# Mutations in a minibinder against CbiX

The target was the cobalamin biosynthesis protein CbiX from Gammaproteobacteria.

Target sequence: MKSNAMILAAHGSRLKSSNEEVAQLAAKLSQQLKQRFAQVEPAFLELSPPSIEDAIDNCVAAGHQQITVVPYFLAAGRHVKDDVPAIIAQAKQKYPDVDIELTQHLGLSTGLVDAVTGLLDSES

Starting binder sequence: MSRFEREVAEFLRIAREVIGDPEGRERYLQELERRFLNAKSPGDRALYGLFVNDLIAMISEYERSQ

Co-folded model of the target and the binder:
Amino acid sequence: MKSNAMILAAHGSRLKSSNEEVAQLAAKLSQQLKQRFAQVEPAFLELSPPSIEDAIDNCVAAGHQQITVVPYFLAAGRHVKDDVPAIIAQAKQKYPDVDIELTQHLGLSTGLVDAVTGLLDSES
Amino acid sequence: MSRFEREVAEFLRIAREVIGDPEGRERYLQELERRFLNAKSPGDRALYGLFVNDLIAMISEYERSQ
């Protein structure tokens, strides 16, 4: 059986509680997507742990053979186009036997957007 | 168009409008932070938290390109 993990990769915020909301979203995704992913973890480029690198390291240590990194960004700026891909490239070199995939960012992914939209619509 | 889609479109429009104006973008960031802190529902909290994170990312990227 293939063990697969998702990393929800955000930039990070100066508000700790905003970073905690990203972590809560990861926990909700973990529950909702448990048939597709054994684990869903938050990670941040800056301002909050864990770093994207650390989250990848932790997923490998947990025995996952596939890691899907989802950039939690609305706009496709330098972080989406350069910074996150560079981190993934380094991780692939470090773990050549682990399948590390980077998805399109949140602004292009209807699945993740639909999940958040469902929360907003259910409260109206 | 869903409420989420409307809110995201407005966020991106304003963020792009103010990104080159240090005072303007700080005012907008503070407004989004206020909405996040005062959010009365889990959905609103998630929405404004996302906007806070994304605006901080956009500011960081803009400053690096200068």
């Amino acid at each position: 059986m293939k063990s697969n993990a998702m990393i929800l990769a955000a930039h990070g915020s100066r508000l700790k509680s905003s970073n905690e909301e990203v972590a809560q979203l990861a926990a909700k995704l973990s529950q909702q997507l448990k048939q597709r992913f054994a684990q869903v973890e938050p990670a941040f480029l800056e301002l909050s742990p864990p770093s994207i690198e650390d989250a990848i390291d932790n997923c490998v240590a947990a025995g996952h053979q596939q890691i899907t990194v989802v950039p939690y960004f609305l706009a496709a700026g330098r972080h989406v186009k350069d910074d996150v891909p560079a981190i993934i490239a380094q991780a692939k070199q470090k773990y050549p036997d682990v399948d590390i995939e980077l998805t399109q960012h949140l602004g292009l992914s209807t699945g993740l957007v639909d999940a958040v939209t469902g929360l907003l619509d259910s409260e109206s | 168009m869903s409420r989420f889609e409307r809110e995201v479109a407005e966020f991106l429009r304003i963020a792009r409008e103010v990104i080159g104006d240090p005072e303007g973008r700080e005012r907008y960031l503070q407004e989004l932070e206020r909405r996040f802190l005062n959010a009365k529902s889990p959905g609103d909290r998630a929405l404004y938290g996302l906007f806070v994170n994304d605006l901080i990312a956009m500011i960081s990227e803009y400053e690096r390109s200068q």

All structures and effects on binding described here are computed predictions, and none has been tested by experiment.

1. The first candidate carried S2F, in the binder's N-terminal loop, where the serine had no consistent contact with the target. The modelled interface was essentially unchanged, and the starting design remained the current lead. The phenylalanine found no lasting partner either, which probably explains the indifference. Hydrogen bonds appeared elsewhere, from binder N53 to the target's H11 backbone and from binder S60 to target E46, without evident benefit.

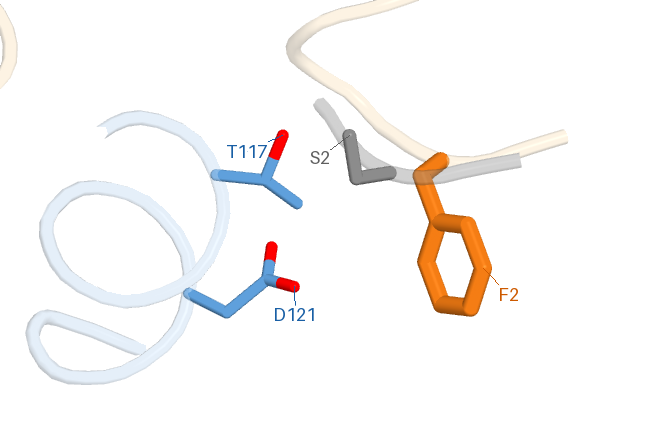
Binder mutation S2F, with the old side chain in gray, the new one in orange and target T117 and D121 in blue. Dashes in these pictures mark polar contacts in a single prediction; the description keeps to bonds found in a majority of the models.

2. F4R changed a helix 1 phenylalanine that lay against target V113 and L120. This candidate ranked higher and became the current lead. The arginine rested on target T117, hydrogen-bonded to it and formed a salt bridge with D121, while binder S2 and E5 reached target D114. A long, positive side chain seemed to suit the polar, acidic side of this target helix.

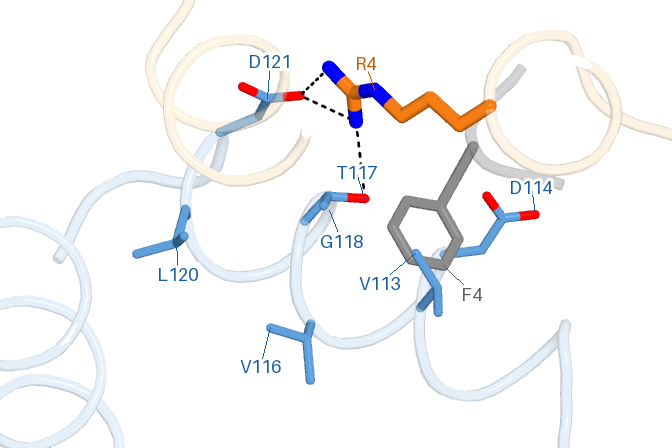
F4R beside target V113, D114, T117, L120 and D121.

3. In helix 2, E33I replaced a glutamate that paired with target R14 and leaned on L15. The predicted loss was large, and the mutation was dropped. The binder could no longer be placed reliably on the target, so there were no new contacts to read. Removing the charge that complemented R14 is a plausible cause.

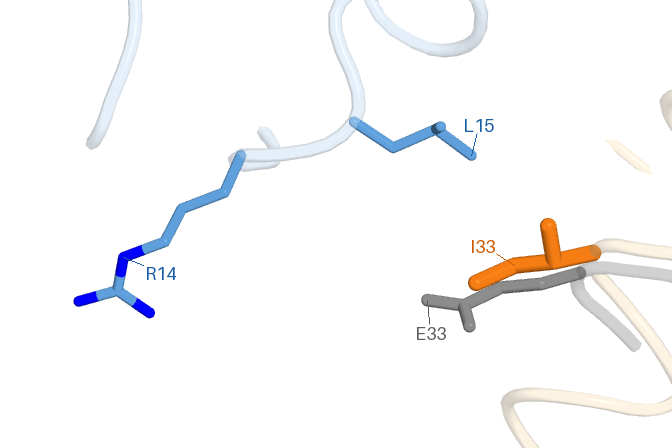
E33I with target R14 and L15.

4. R64E reversed a charge near the end of helix 3, where the arginine formed a salt bridge with target D83 but sat close to the positive R78. The ranking hardly moved, and the current lead stood. The glutamate paired with target R78 while approaching the acidic E46 and D83, apparently exchanging one mixture of attraction and repulsion for another.

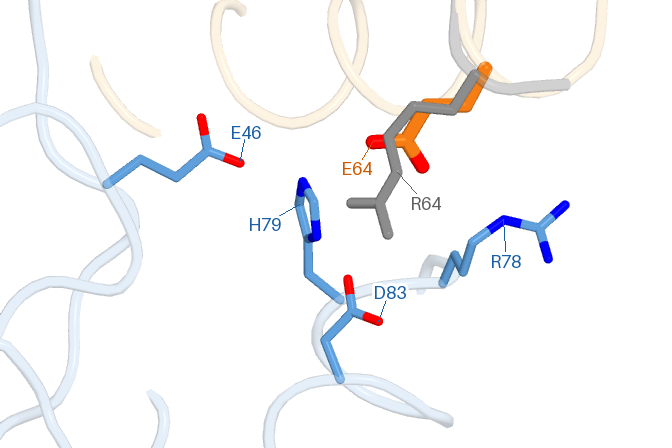
R64E among target E46, R78, H79 and D83.

5. E61D shortened a helix 3 glutamate that lay along target G77, R78 and H79 and hydrogen-bonded to the backbone of the latter two. The modelled interaction was about as strong as before, and the mutation was not kept. Aspartate held on to the R78 backbone and bonded to H79, though it came near the negative charge of target D83. Binder M58 also met target A75. Either acid seemed able to serve here.

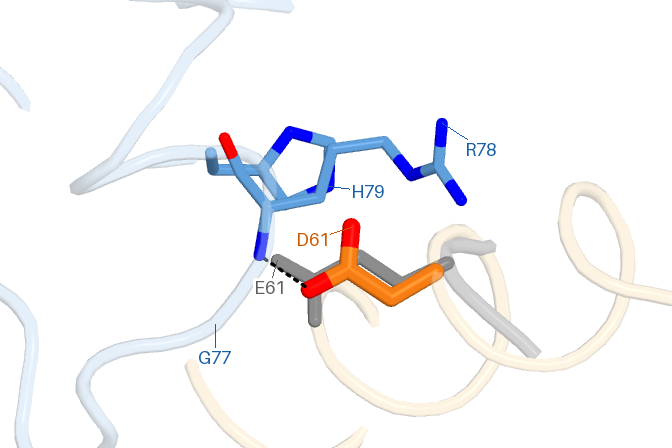
E61D next to target G77, R78 and H79.

6. Midway along helix 3, D54N neutralized an aspartate that touched target L74 and hydrogen-bonded to the backbone of L74 and A75. The modelled interface improved, and D54N joined F4R in the current lead. Asparagine kept the L74 contacts, gave up the A75 bond and lay against target F73, while binder V8 reached target V113. A neutral amide is probably cheaper to bury beside these hydrophobic residues than a carboxylate.

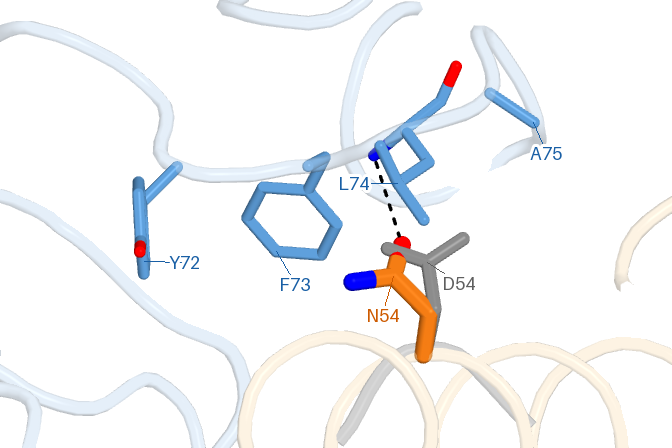
D54N alongside target Y72, F73, L74 and A75.

7. R4F put the original phenylalanine in place of the arginine that engaged target T117 and D121. This candidate ranked far lower, so arginine stayed. The ring settled against target V113, V116 and L120, and binder L47 also met L120. However, the hydrogen bonds from binder S2 and S41 to target D114 and D121 disappeared, as did binder V8's contact with V113. The added hydrophobic contact apparently could not replace the polar network.

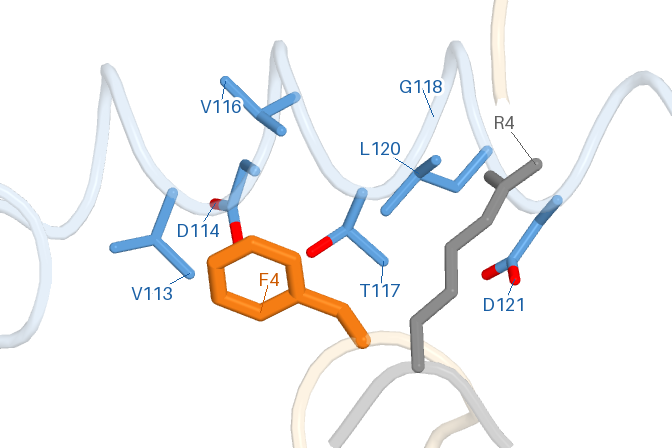
R4F with target V113, V116, T117, L120 and D121.

8. L50A cut back a helix 3 leucine that nestled against target Y72 and L74. The modelled interface deteriorated sharply, and the candidate was set aside. Alanine only grazed those residues, and binder L37 lost touch with target L15. A methyl group most likely left this hydrophobic patch poorly filled.

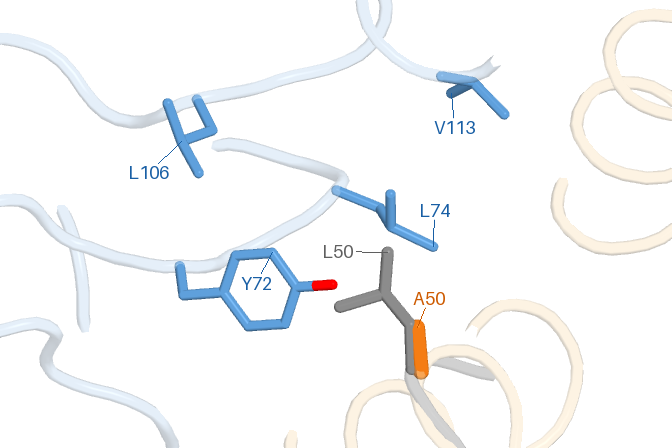
L50A facing target Y72, L74, L106 and V113.

9. L50V offered target Y72 and L74 a valine in place of the same leucine. The result was a predicted loss, milder than with alanine, and leucine was retained. Valine still touched both residues, so the contacts alone do not explain the decline. Its shorter, beta-branched side chain may have fitted less snugly, and it is also less favorable in a helix.

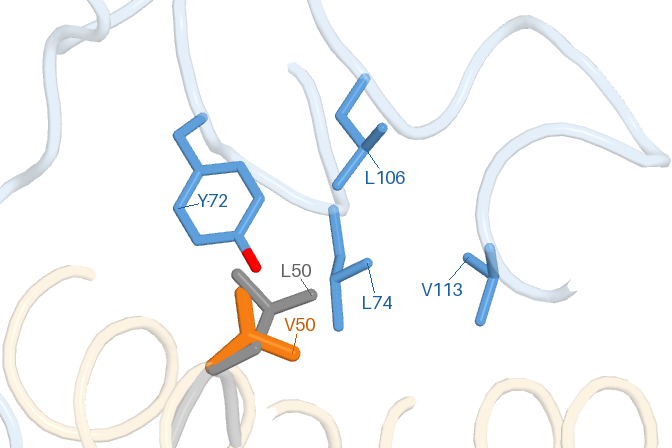
L50V facing target Y72, L74, L106 and V113.

10. N53Q lengthened a helix 3 asparagine that sat on target G12 and hydrogen-bonded to S18 and the backbone of H11 and G12. The modelled interaction got stronger, and the mutation entered the current lead. Glutamine kept the G12 and S18 contacts and traded the H11 bond for one to target N19. The extra methylene may have positioned the amide better, although contacts shifted elsewhere too: binder I56 and R64 settled on target H11 and R78, while binder V8 and G49 let go of target V113 and S18.

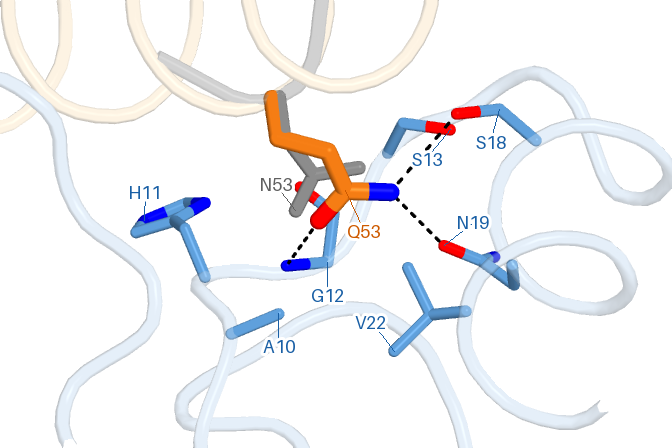
N53Q among target H11, G12, S18, N19 and V22.

11. Back in helix 1, R4Q substituted a neutral amide for the arginine bonded to target T117 and D121. The candidate ranked lower and was discarded. Glutamine merely brushed target D114 and T117, and the salt bridge was gone. Polarity alone seemed insufficient at this position without the reach and charge of arginine.

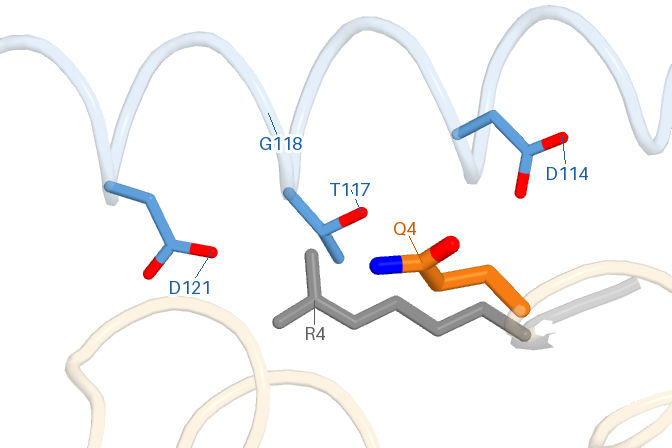
R4Q near target D114, T117, G118 and D121.

12. L29D introduced an acid into helix 2, where the leucine rested against target R14. The modelled interaction got weaker, leaving the current lead in place. Despite its complementary charge, aspartate made no persistent contact with the target. Binder E26 and E33 also lost their salt bridges to R14, and binder L37 left target L15. The leucine may have held the arginine where the glutamates could reach it, and another acid may have crowded their charges.

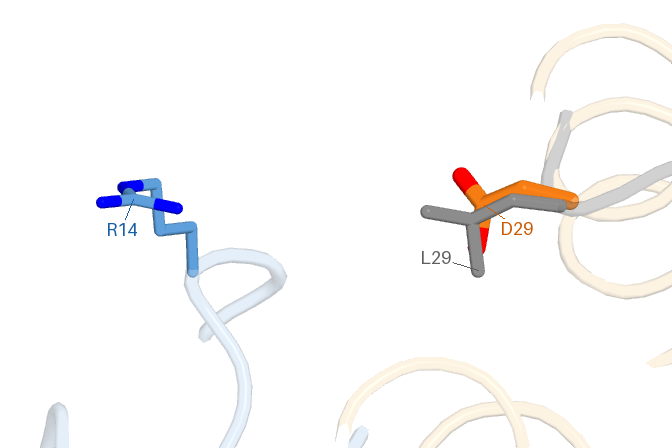
L29D beside target R14.

13. With L50R, arginine took the place of the leucine lying on target Y72 and L74. A large predicted loss ruled this candidate out. No dependable arrangement of the complex emerged, so the cause can only be inferred: a bulky, charged guanidinium group would be hard to accommodate against that hydrophobic surface.

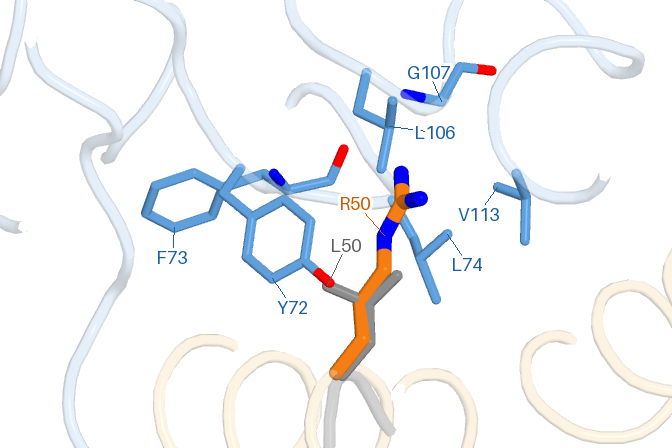
L50R overlaid on the earlier design's pose, with target Y72, F73, L74 and L106.

14. E33K reversed the charge of the glutamate that contacted target R14 and L15. The modelled interface deteriorated markedly, and glutamate was kept. Lysine found no stable partner, and binder E26 and L29 also disengaged from R14. A salt bridge gained between binder R45 and target E21 did not compensate. Taken with E33I, this suggested that the acid at position 33 helped organize the whole cluster around R14.

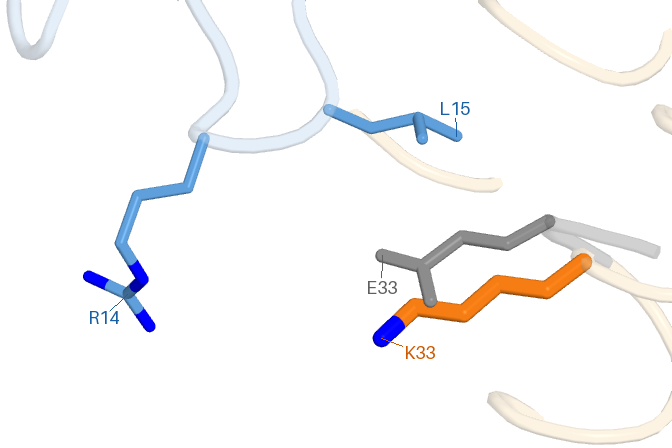
E33K with target R14 and L15.

15. R64E came up again, now in a background where the arginine touched target R78 as well as pairing with D83. There was no clear predicted gain or loss, and the current lead was unchanged. Glutamate again bridged to target R78 while lying near E46 and D83, so the charge effects probably offset each other. Binder S60 gained a hydrogen bond to target H79, and binder I56 left target H11.

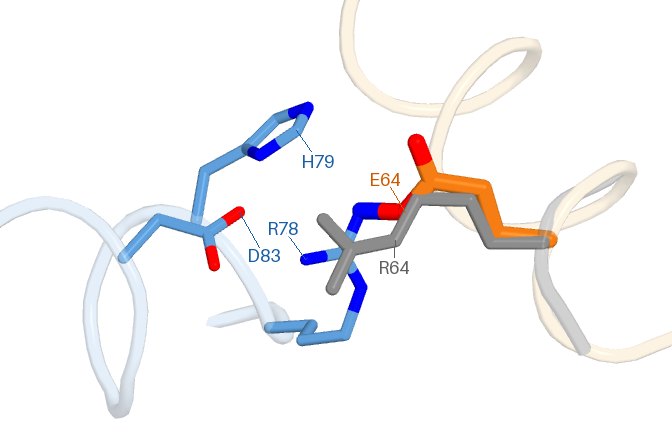
R64E beside target R78, H79 and D83.

16. I56S placed a small polar residue in helix 3, where isoleucine pressed on target H11 and S13. This brought a predicted gain, and the candidate became the current lead. Serine only skimmed target H11, G12 and S13, so its own contacts do not account for the result. Binder Q53 now reached target V22, while binder R64 eased off target R78. Removing bulk perhaps let the helix sit more comfortably against this target loop.

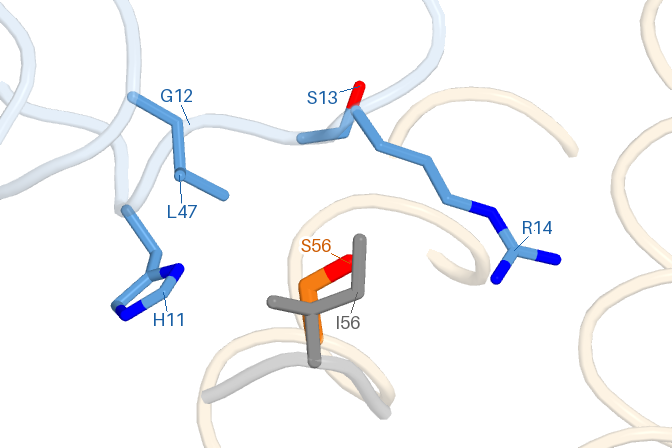
I56S next to target H11, G12, S13 and R14.

17. L50K exchanged the leucine, by now touching target Y72, L74 and L106, for lysine. The candidate ranked lower and was not carried forward. Lysine still lay on Y72 and L74 and hydrogen-bonded to the target's G107 backbone, while binder R4 shifted from target T117 to T110 and binder S2 lost target D114. Its flexible hydrocarbon stem may have partly imitated leucine, which would explain a smaller loss than with alanine or arginine.

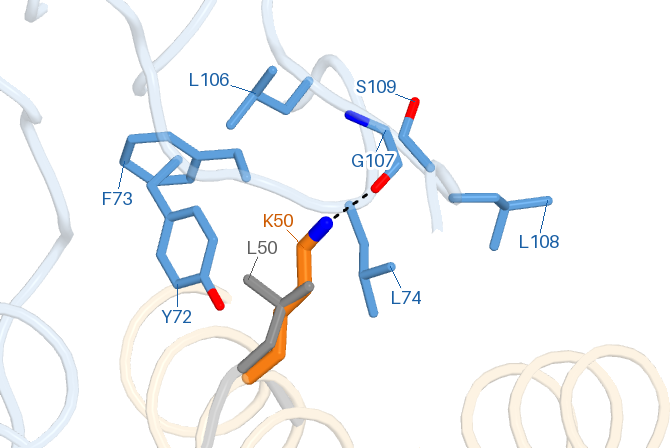
L50K among target Y72, L74, L106 and G107.

18. R64K kept the positive charge at the position that paired with target D83 and lay near R78. The modelled interaction stayed about the same, so arginine remained. Lysine formed its salt bridge with target E46 instead. With partners of both signs nearby, this site seemed to have little preference among the charged residues tried.

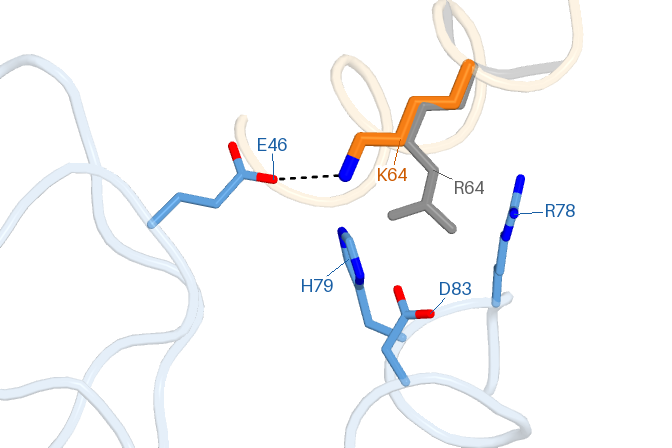
R64K among target E46, R78, H79 and D83.

The best design overall was F4R/N53Q/D54N/I56S, which ranked far higher than the starting binder and had a confidently predicted interface.

Final binder sequence: MSRREREVAEFLRIAREVIGDPEGRERYLQELERRFLNAKSPGDRALYGLFVQNLSAMISEYERSQ

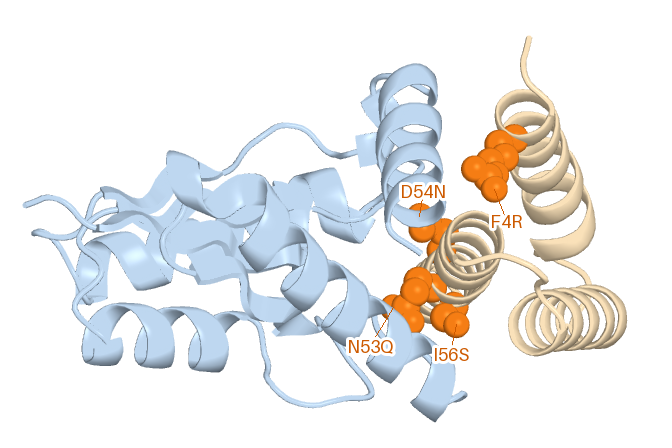
The final complex, with the target in pale blue, the binder in pale orange and the F4R/N53Q/D54N/I56S side chains as orange spheres.

Against this target, the predictions favor a hydrophobic center flanked by well-placed polar groups. Binder position 50 is best served by leucine on target Y72, L74 and L106, with binder V8, F11 and F51 also gathered around L74. Both smaller and positively charged replacements for that leucine are to be avoided. Nearby on helix 3, the preference is for neutral amides: asparagine at 54 against the target's L74 backbone, and glutamine at 53 reaching target G12, S18 and N19. A small serine is preferred to isoleucine at 56.

Around this center, the predictions favor arginine at binder position 4, engaging target T117 and D121, over either phenylalanine or glutamine. Target R14 is best met by glutamate at binder position 33 and leucine at 29, so removing the acid at 33 or adding one at 29 should be avoided. The end of helix 3 is more forgiving: either acid at 61 can engage the target's R78 and H79, and arginine, lysine and glutamate at 64 give similar predicted binding.